# Substitutions in a minibinder against a DUF5666 protein

The starting design is an 86-residue minibinder that rests a strand, nearby loops and a helix against its target, a DUF5666 domain-containing protein from Chitinophagaceae.

Target sequence: MKTNNFRKSFLLLAVSVCFASLTSFAQEKKSMTVSGEVLDMACYSAMGASGEGHKSCATDCIKGGSPMGLLTSDGKVYLLVENHDKKDAYAQAKTHAGEQITVTGTLSDKGGLSAVIVDEVKPKG

Starting design: GGSIERFNDTPVLVSKSGKKRIIYDIEVDERTGKVKVRIYLIKPDGTKKLIHAMEANSSAYEYDENGRVRLVVPPPMRRFLEKQLQ

Folding the sequences together gives this model.
């Protein structure tokens, strides 16, 4: 009488939940936008070197192959990683050593390393 | 007493002729551990030019065997400073 229709309704709800779970899994590759100072990670790792007065040294270090990072106002540091399909954004970040920029990209937080795979760079603002 | 402290002008690098020197000024806020470094070129005529500045942490300086403070200069920064002596 009523019980078969009730069970069919529960099955439809279970399928709905599975679809929601699938969409949640896809959200793990979230785009994020973050602002901060472009760091030369060689001098930052050695002594926490930062600031606009460090720009010339940071520029030389990055040209010489130093990895880049981004220092946010709350003190968090992200490694900046080149997106090989969007190389111009990473190259643009290299021109802003010691300056504030805004980065849009994919967050990677693995093995205790916070990183952003860079898709877009804009000057501060 | 957590206030900003300054260290002496001990040369970091000296040109072969001795006429150009690189010196530094280190300010330490012992309350927060924040460090400010300014690096100057002393030209042959004795004038002083600011060539580098940074915010840093306590790893920016060390004590020698006589207890005197000296600036830690990592290899990339040393190469940058050496260019200024030429």
């Amino acid at each position: 009488m009523k019980t078969n229709n009730f069970r069919k309704s529960f099955l439809l709800l279970a399928v709905s939940v599975c679809f929601a779970s699938l969409t949640s899994f896809a959200q793990e590759k979230k785009s994020m936008t973050v602002s901060g100072e472009v760091l030369d990670m060689a001098c930052y790792s050695a002594m926490g070197a930062s600031g606009e007065g460090h720009k010339s040294c940071a520029t030389d270090c990055i040209k010489g192959g130093s990895p880049m990072g981004l220092l946010t106002s709350d003190g968090k540091v992200y490694l900046l990683v080149e997106n090989h399909d969007k190389k111009d954004a990473y190259a643009q970040a290299k021109t802003h050593a010691g300056e504030q920029i805004t980065v849009t990209g994919t967050l990677s937080d693995k093995g205790g390393l916070s990183a952003v795979i860079v898709d877009e760079v804009k000057p501060k603002g | 007493g957590g206030s900003i402290e300054r260290f002496n002008d001990t040369p970091v690098l000296v040109s072969k002729s001795g006429k150009k020197r690189i010196i530094y000024d280190i300010e330490v806020d012992e309350r927060t551990g924040k460090v400010k470094v300014r690096i100057y070129l002393i030209k042959p005529d004795g004038t002083k030019k600011l060539i580098h500045a940074m915010e840093a942490n306590s790893s920016a300086y060390e004590y020698d065997e006589n207890g005197r403070v000296r600036l830690v200069v990592p290899p990339p920064m040393r190469r940058f400073l050496e260019k200024q002596l030429q």

The binder's fifth strand forms backbone hydrogen bonds with target Ser50, Gly53 and His54. Its loops gather around target Met47, while its helix lies along target Ser56, Cys57, Asp60 and Cys61. Every structure and outcome here reflects a model's prediction, not a laboratory measurement. Residues belong to the binder unless marked as the target's.

## A53E + P76A

Strand residue Ala53 bonds through its backbone to target Gly53 and His54, and helix residue Pro76 touches target Cys61. What happens with glutamate and alanine in their places?

The variant is a better predicted binder and becomes the parent sequence. Ala76 still touches target Cys61, Glu53 bonds only to target His54, and Asn57 loses some contact with target Met47. These contacts do not explain the gain.

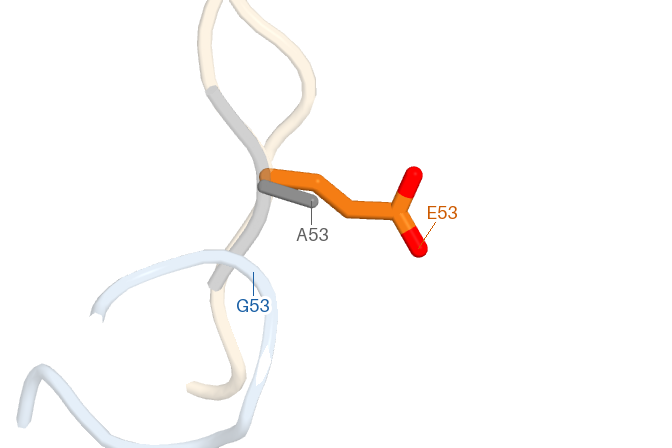
A53E beside target Gly53, with the old side chain gray, the new one orange and the target blue. In every panel, a dashed line is a polar contact in that particular model; the discussion ignores those that don't recur across predictions.

## A56Q + K83Y

Ala56, on the strand, grazes target Met47 and Gly48, while Lys83, on the helix, forms a salt bridge with target Asp60. How do glutamine and tyrosine fare?

They are predicted to be very damaging, and the model cannot place the binder reliably. Tyrosine lacks the charge for a salt bridge and glutamine may crowd the target's loop, so either could be responsible.

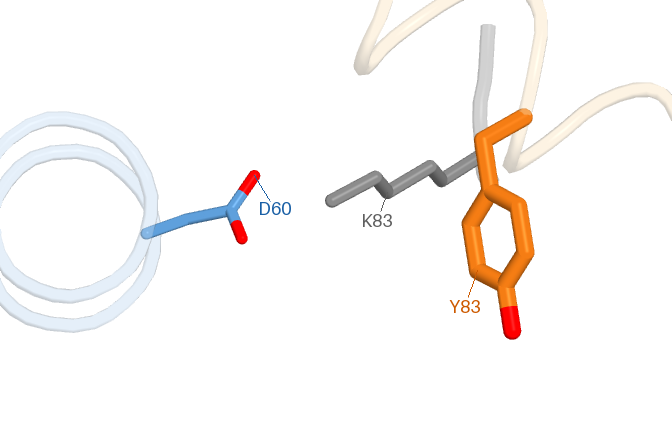
K83Y near target Asp60, overlaid on the parent's pose.

## A60G + M77R

Loop residue Ala60 leans on target Met47, and helix residue Met77 nestles against target Cys43, Met47 and Cys57. Do glycine and arginine suit this patch?

By the model, this variant is far less likely to bind, and its placement is uncertain. Arginine probably brings charge into a nonpolar, sulfur-rich site, while glycine may loosen the loop.

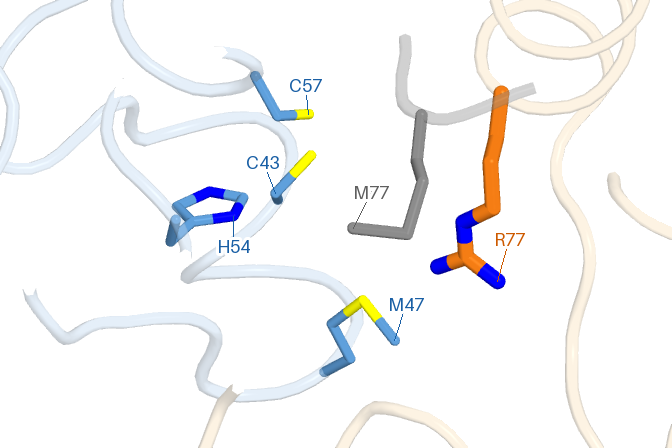
M77R overlaid on the parent's pose, among target Cys43, Met47, His54 and Cys57.

## A60N + F80D

Ala60 touches target Met47, and the ring of helix residue Phe80 covers target Ser56, Cys57 and Asp60. What if they become asparagine and aspartate?

The result is a much poorer predicted binder with no dependable bound arrangement. Aspartate removes the ring and may repel target Asp60, though asparagine could also contribute.

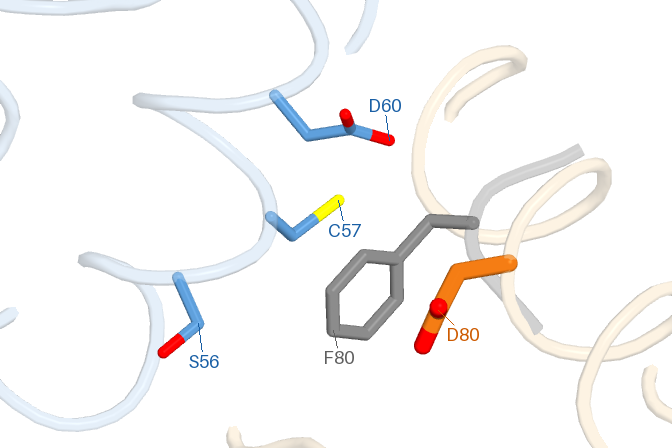
F80D overlaid on the parent's pose, facing target Ser56, Cys57 and Asp60.

## E55D + F80L

Strand residue Glu55 pairs its backbone with target Ser50, while Phe80 lies over target Ser56, Cys57 and Asp60. How do aspartate and leucine compare?

The pair is predicted to be damaging. Asp55 keeps the backbone bond, but Leu80 meets target Asp60 and Cys61, His52 lets go of target His54, and Ala76 leaves target Cys61. Leucine may be unable to cover the surface as a flat ring does.

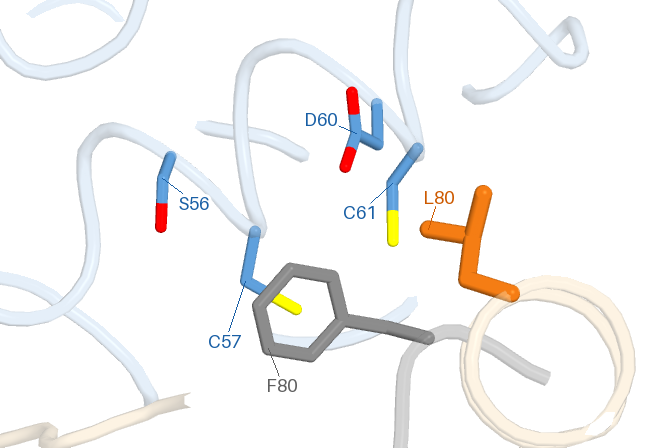
F80L with target Ser56, Cys57, Asp60 and Cys61.

## M54R + E55D

Met54 reaches from the strand to target Met47, Ala49 and His54, beside Glu55's backbone bond to target Ser50. What do arginine and aspartate do here?

Binding becomes far less likely, by the model, which finds no convincing fit. Arginine's charge in a largely nonpolar niche seems the likelier cause, although the substitutions are not tested separately.

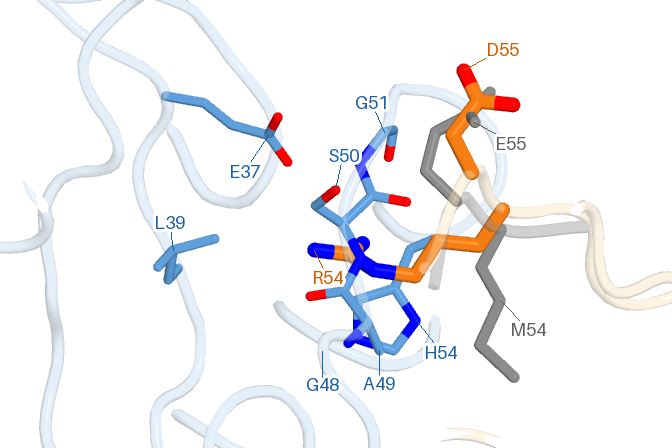
M54R + E55D overlaid on the parent's pose, near target Ala49, Ser50 and His54.

## M54D + P74I

Met54 contacts target Met47, Ala49 and His54, and loop residue Pro74 sits against target Cys43, Ala46 and Met47. What follows from aspartate and isoleucine?

The predicted damage is large, and the binder has no reliable position. Burying aspartate is probably costly, and replacing proline may reshape the loop.

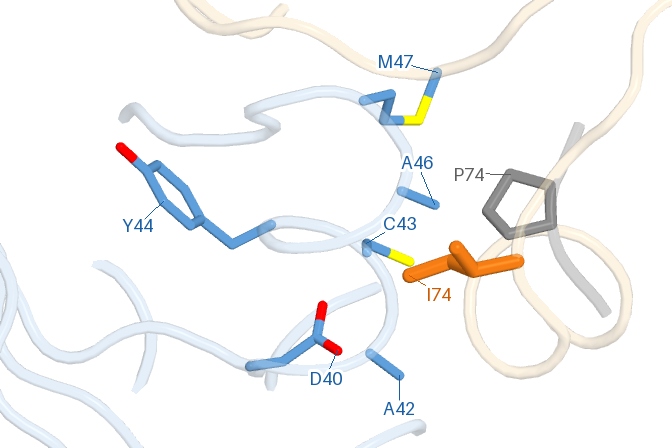
P74I overlaid on the parent's pose, near target Cys43, Ala46 and Met47.

## H52D + F80W

Strand residue His52 hydrogen-bonds to target His54 and touches target Cys57, while Phe80 covers target Ser56, Cys57 and Asp60. How do aspartate and tryptophan fare?

This is a far better predicted binder, and it becomes the parent sequence. Asp52 keeps the bond to target His54, and Trp80 covers the same residues as before. Elsewhere, Glu53 bonds to the backbone of target Gly53, Ser59 to that of target Ala46, and Leu71 meets target Met47. A broader ring may fit more snugly, and aspartate may be a good partner for histidine, but neither can take sole credit.

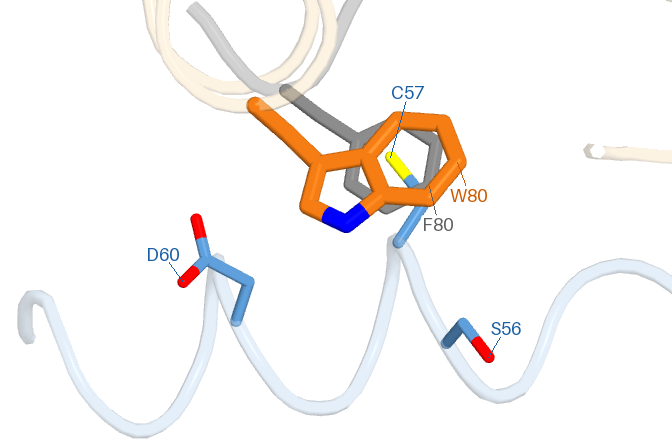
F80W against target Ser56, Cys57 and Asp60.

## G2P + W80Y

Loop residue Gly2 has no lasting contact with the target, whereas Trp80 spans target Ser56, Cys57 and Asp60. What comes of proline and tyrosine?

The pair is predicted to be tolerated, with about the same result, so the parent sequence stays. Pro2 remains uninvolved, Tyr80 covers the same patch, and Glu53 adds contact with target Gly53. The patch appears to accept different aromatic rings.

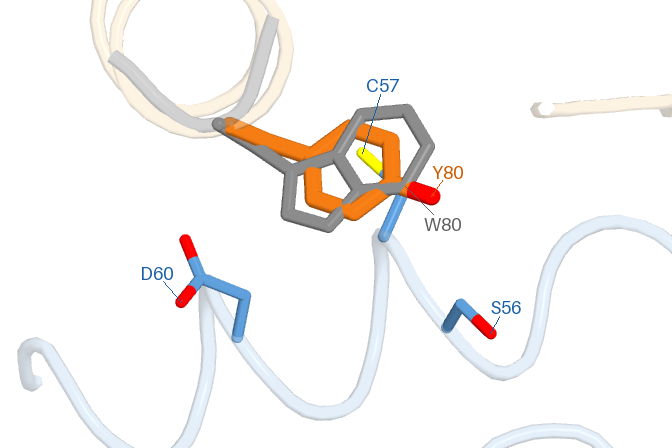
W80Y against target Ser56, Cys57 and Asp60.

## A60K + L71H

Ala60 and Leu71, on the seventh strand, both rest against target Met47. Do lysine and histidine suit that neighbor?

The variant is much less likely to bind, by the model. Both still touch target Met47, and Lys60 bonds to the backbone of target Ser45. However, Asn57 and Ser59 lose their bonds to target Met47 and Ala46. Polar groups around the methionine may displace the loop, outweighing the added bond.

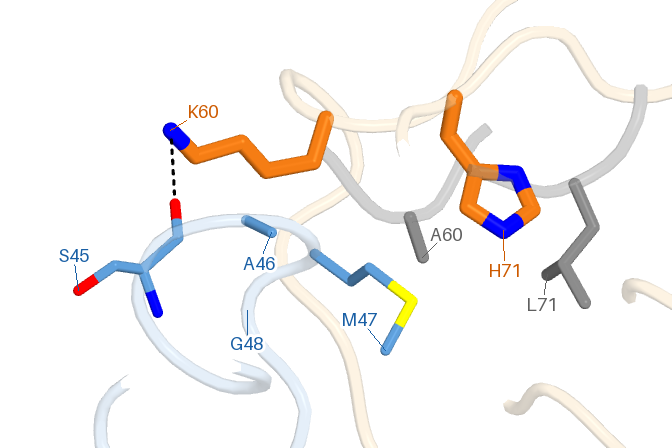
A60K + L71H near target Ser45 and Met47, with the old binder overlaid on the new pose.

## D52R + A76S

Asp52 hydrogen-bonds to target His54, and Ala76 touches target Cys61. What happens with arginine and serine?

They are predicted to be severely damaging, leaving no trustworthy complex. Long, positive arginine may be a poor partner for the histidine, and serine adds polarity to a nonpolar contact.

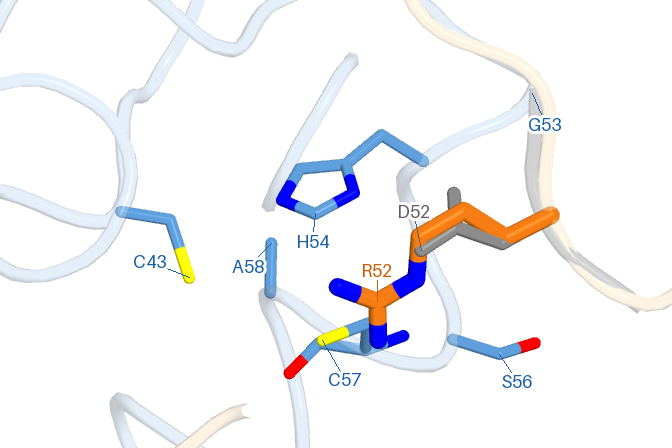
D52R overlaid on the parent's pose, near target Gly53, His54 and Cys57.

## N57L + L71N

Loop residue Asn57 pairs its backbone with target Met47, which Leu71 also touches. What if the two binder residues trade side chains?

The swap gives a far poorer predicted binder. Leu57 keeps the backbone bond and touches target Gly48, but Asn71 disengages, and Ser59, Pro74 and Ala76 lose contacts too. Reduced nonpolar cover for target Met47 is a plausible cause.

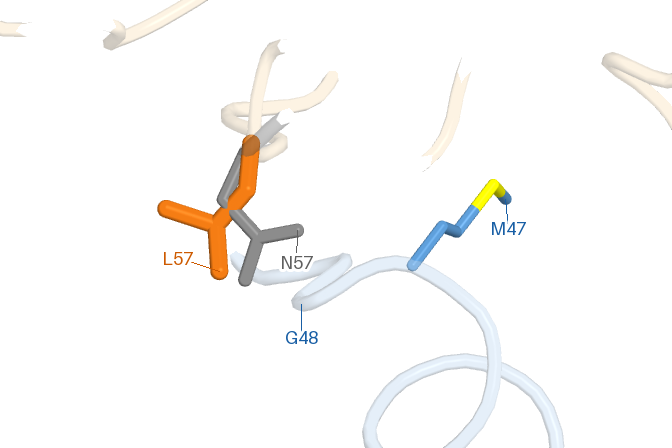
N57L beside target Met47 and Gly48.

## E53S + L71T

Glu53 makes backbone bonds to target Gly53 and His54, while Leu71 leans on target Met47. How do serine and threonine compare?

By the model, binding is much less likely. Ser53 preserves the backbone bonds, but Thr71 only brushes target Met47, and Asn57 and Ser59 lose their hydrogen bonds to the target. Together with the histidine and asparagine variants, this suggests that leucine's nonpolar reach helps seat the loop.

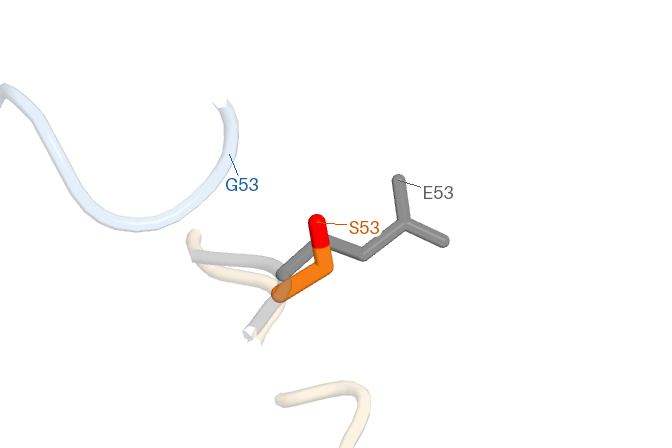
E53S beside target Gly53.

## S59V + A76L

Loop residue Ser59 bonds to the backbone of target Ala46, and Ala76 meets target Cys61. What do the more hydrophobic valine and leucine bring?

The pair is predicted to be damaging. Val59 loses the bond, and Leu76 extends to target Gly64 and Ser66. Although Ser58 gains a backbone bond to target Met47, Ala60, Pro74 and Met77 all lose their packing against that residue. The bulkier leucine or the missing hydroxyl may shift the binder.

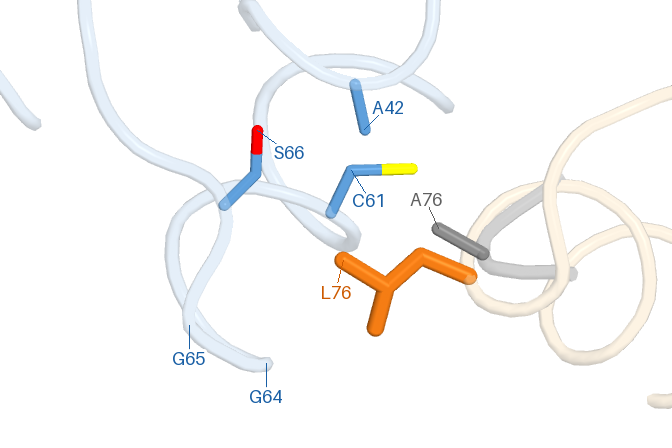
A76L with target Cys61, Gly64 and Ser66.

## Y24A + E55D

Tyr24, on the third strand, makes no consistent target contact, and Glu55 pairs its backbone with target Ser50. What is the effect of alanine and aspartate?

The change is predicted to be advantageous, and the variant becomes the parent sequence. Ala24 stays off the interface and Asp55 keeps the backbone bond. Lys83 loses packing against target Asp60 but retains its salt bridge. Nothing in these contacts accounts for the improvement.

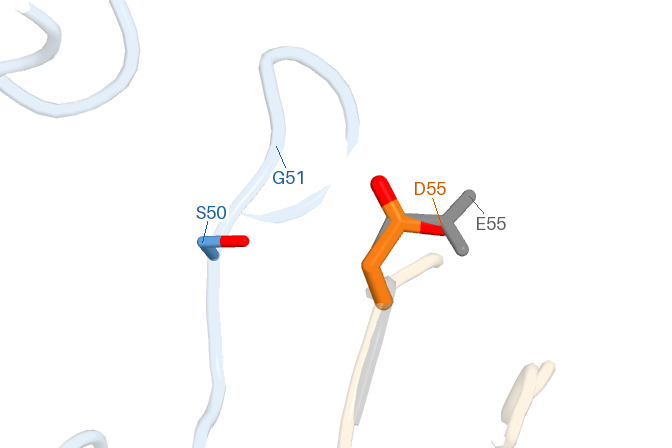
E55D beside target Ser50 and Gly51.

## D52S + E53A

Asp52 hydrogen-bonds to target His54, and Glu53 pairs with the backbone of target Gly53 and His54. How do serine and alanine fare?

The variant is a poorer predicted binder. Ala53 keeps the pairing, but Ser52 trades target His54 for the backbone of target Gly53, and Ser59 loses its bond. These losses seem to outweigh new contacts made by Met77, Trp80 and Lys83.

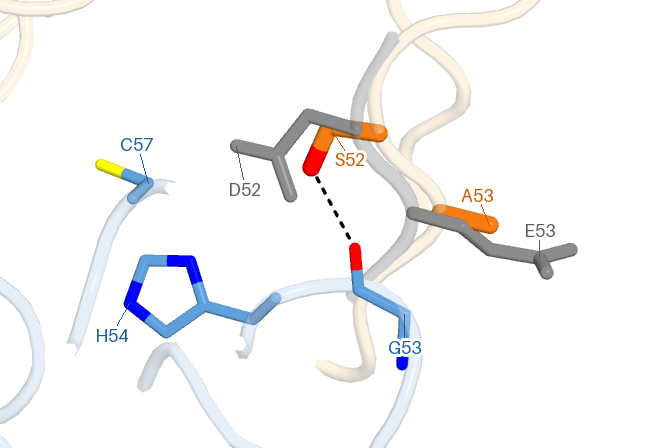
D52S + E53A with target Gly53, His54 and Cys57.

## What this target wants from a binder

The best design carries Y24A + H52D + A53E + E55D + P76A + F80W. It is a far better predicted binder than the starting design, with a confidently modelled interface.

Final sequence: GGSIERFNDTPVLVSKSGKKRIIADIEVDERTGKVKVRIYLIKPDGTKKLIDEMDANSSAYEYDENGRVRLVVPPAMRRWLEKQLQ

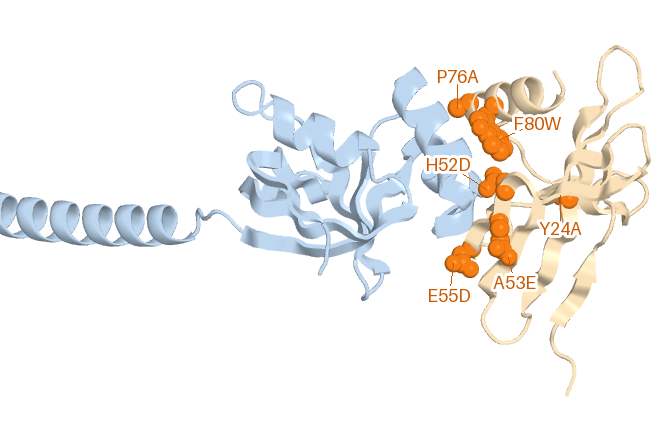
The final complex, with the target pale blue, the binder pale orange and side chains that differ from the start as orange spheres.

Because substitutions come in pairs, preferences at single positions are inferences. The predictions favor a nonpolar enclosure for target Met47, built from Met54, Ala60, Leu71, Pro74 and Met77. Beside it, positions 53, 55 and 57 bond through their backbones, which can accommodate different side chains, while Asp52 and Ser59 offer polar partners to target His54 and Ala46.

On the binder's helix, the predictions favor a small alanine at 76, an aromatic ring at 80, with tryptophan and tyrosine about equal, and a positive Lys83 opposite target Asp60. They disfavor variants with charge at 54 or 77, polar residues at 60 or 71, arginine at 52, or no ring at 80. New contacts at the rim do not appear to compensate for disturbing the fit around target Met47.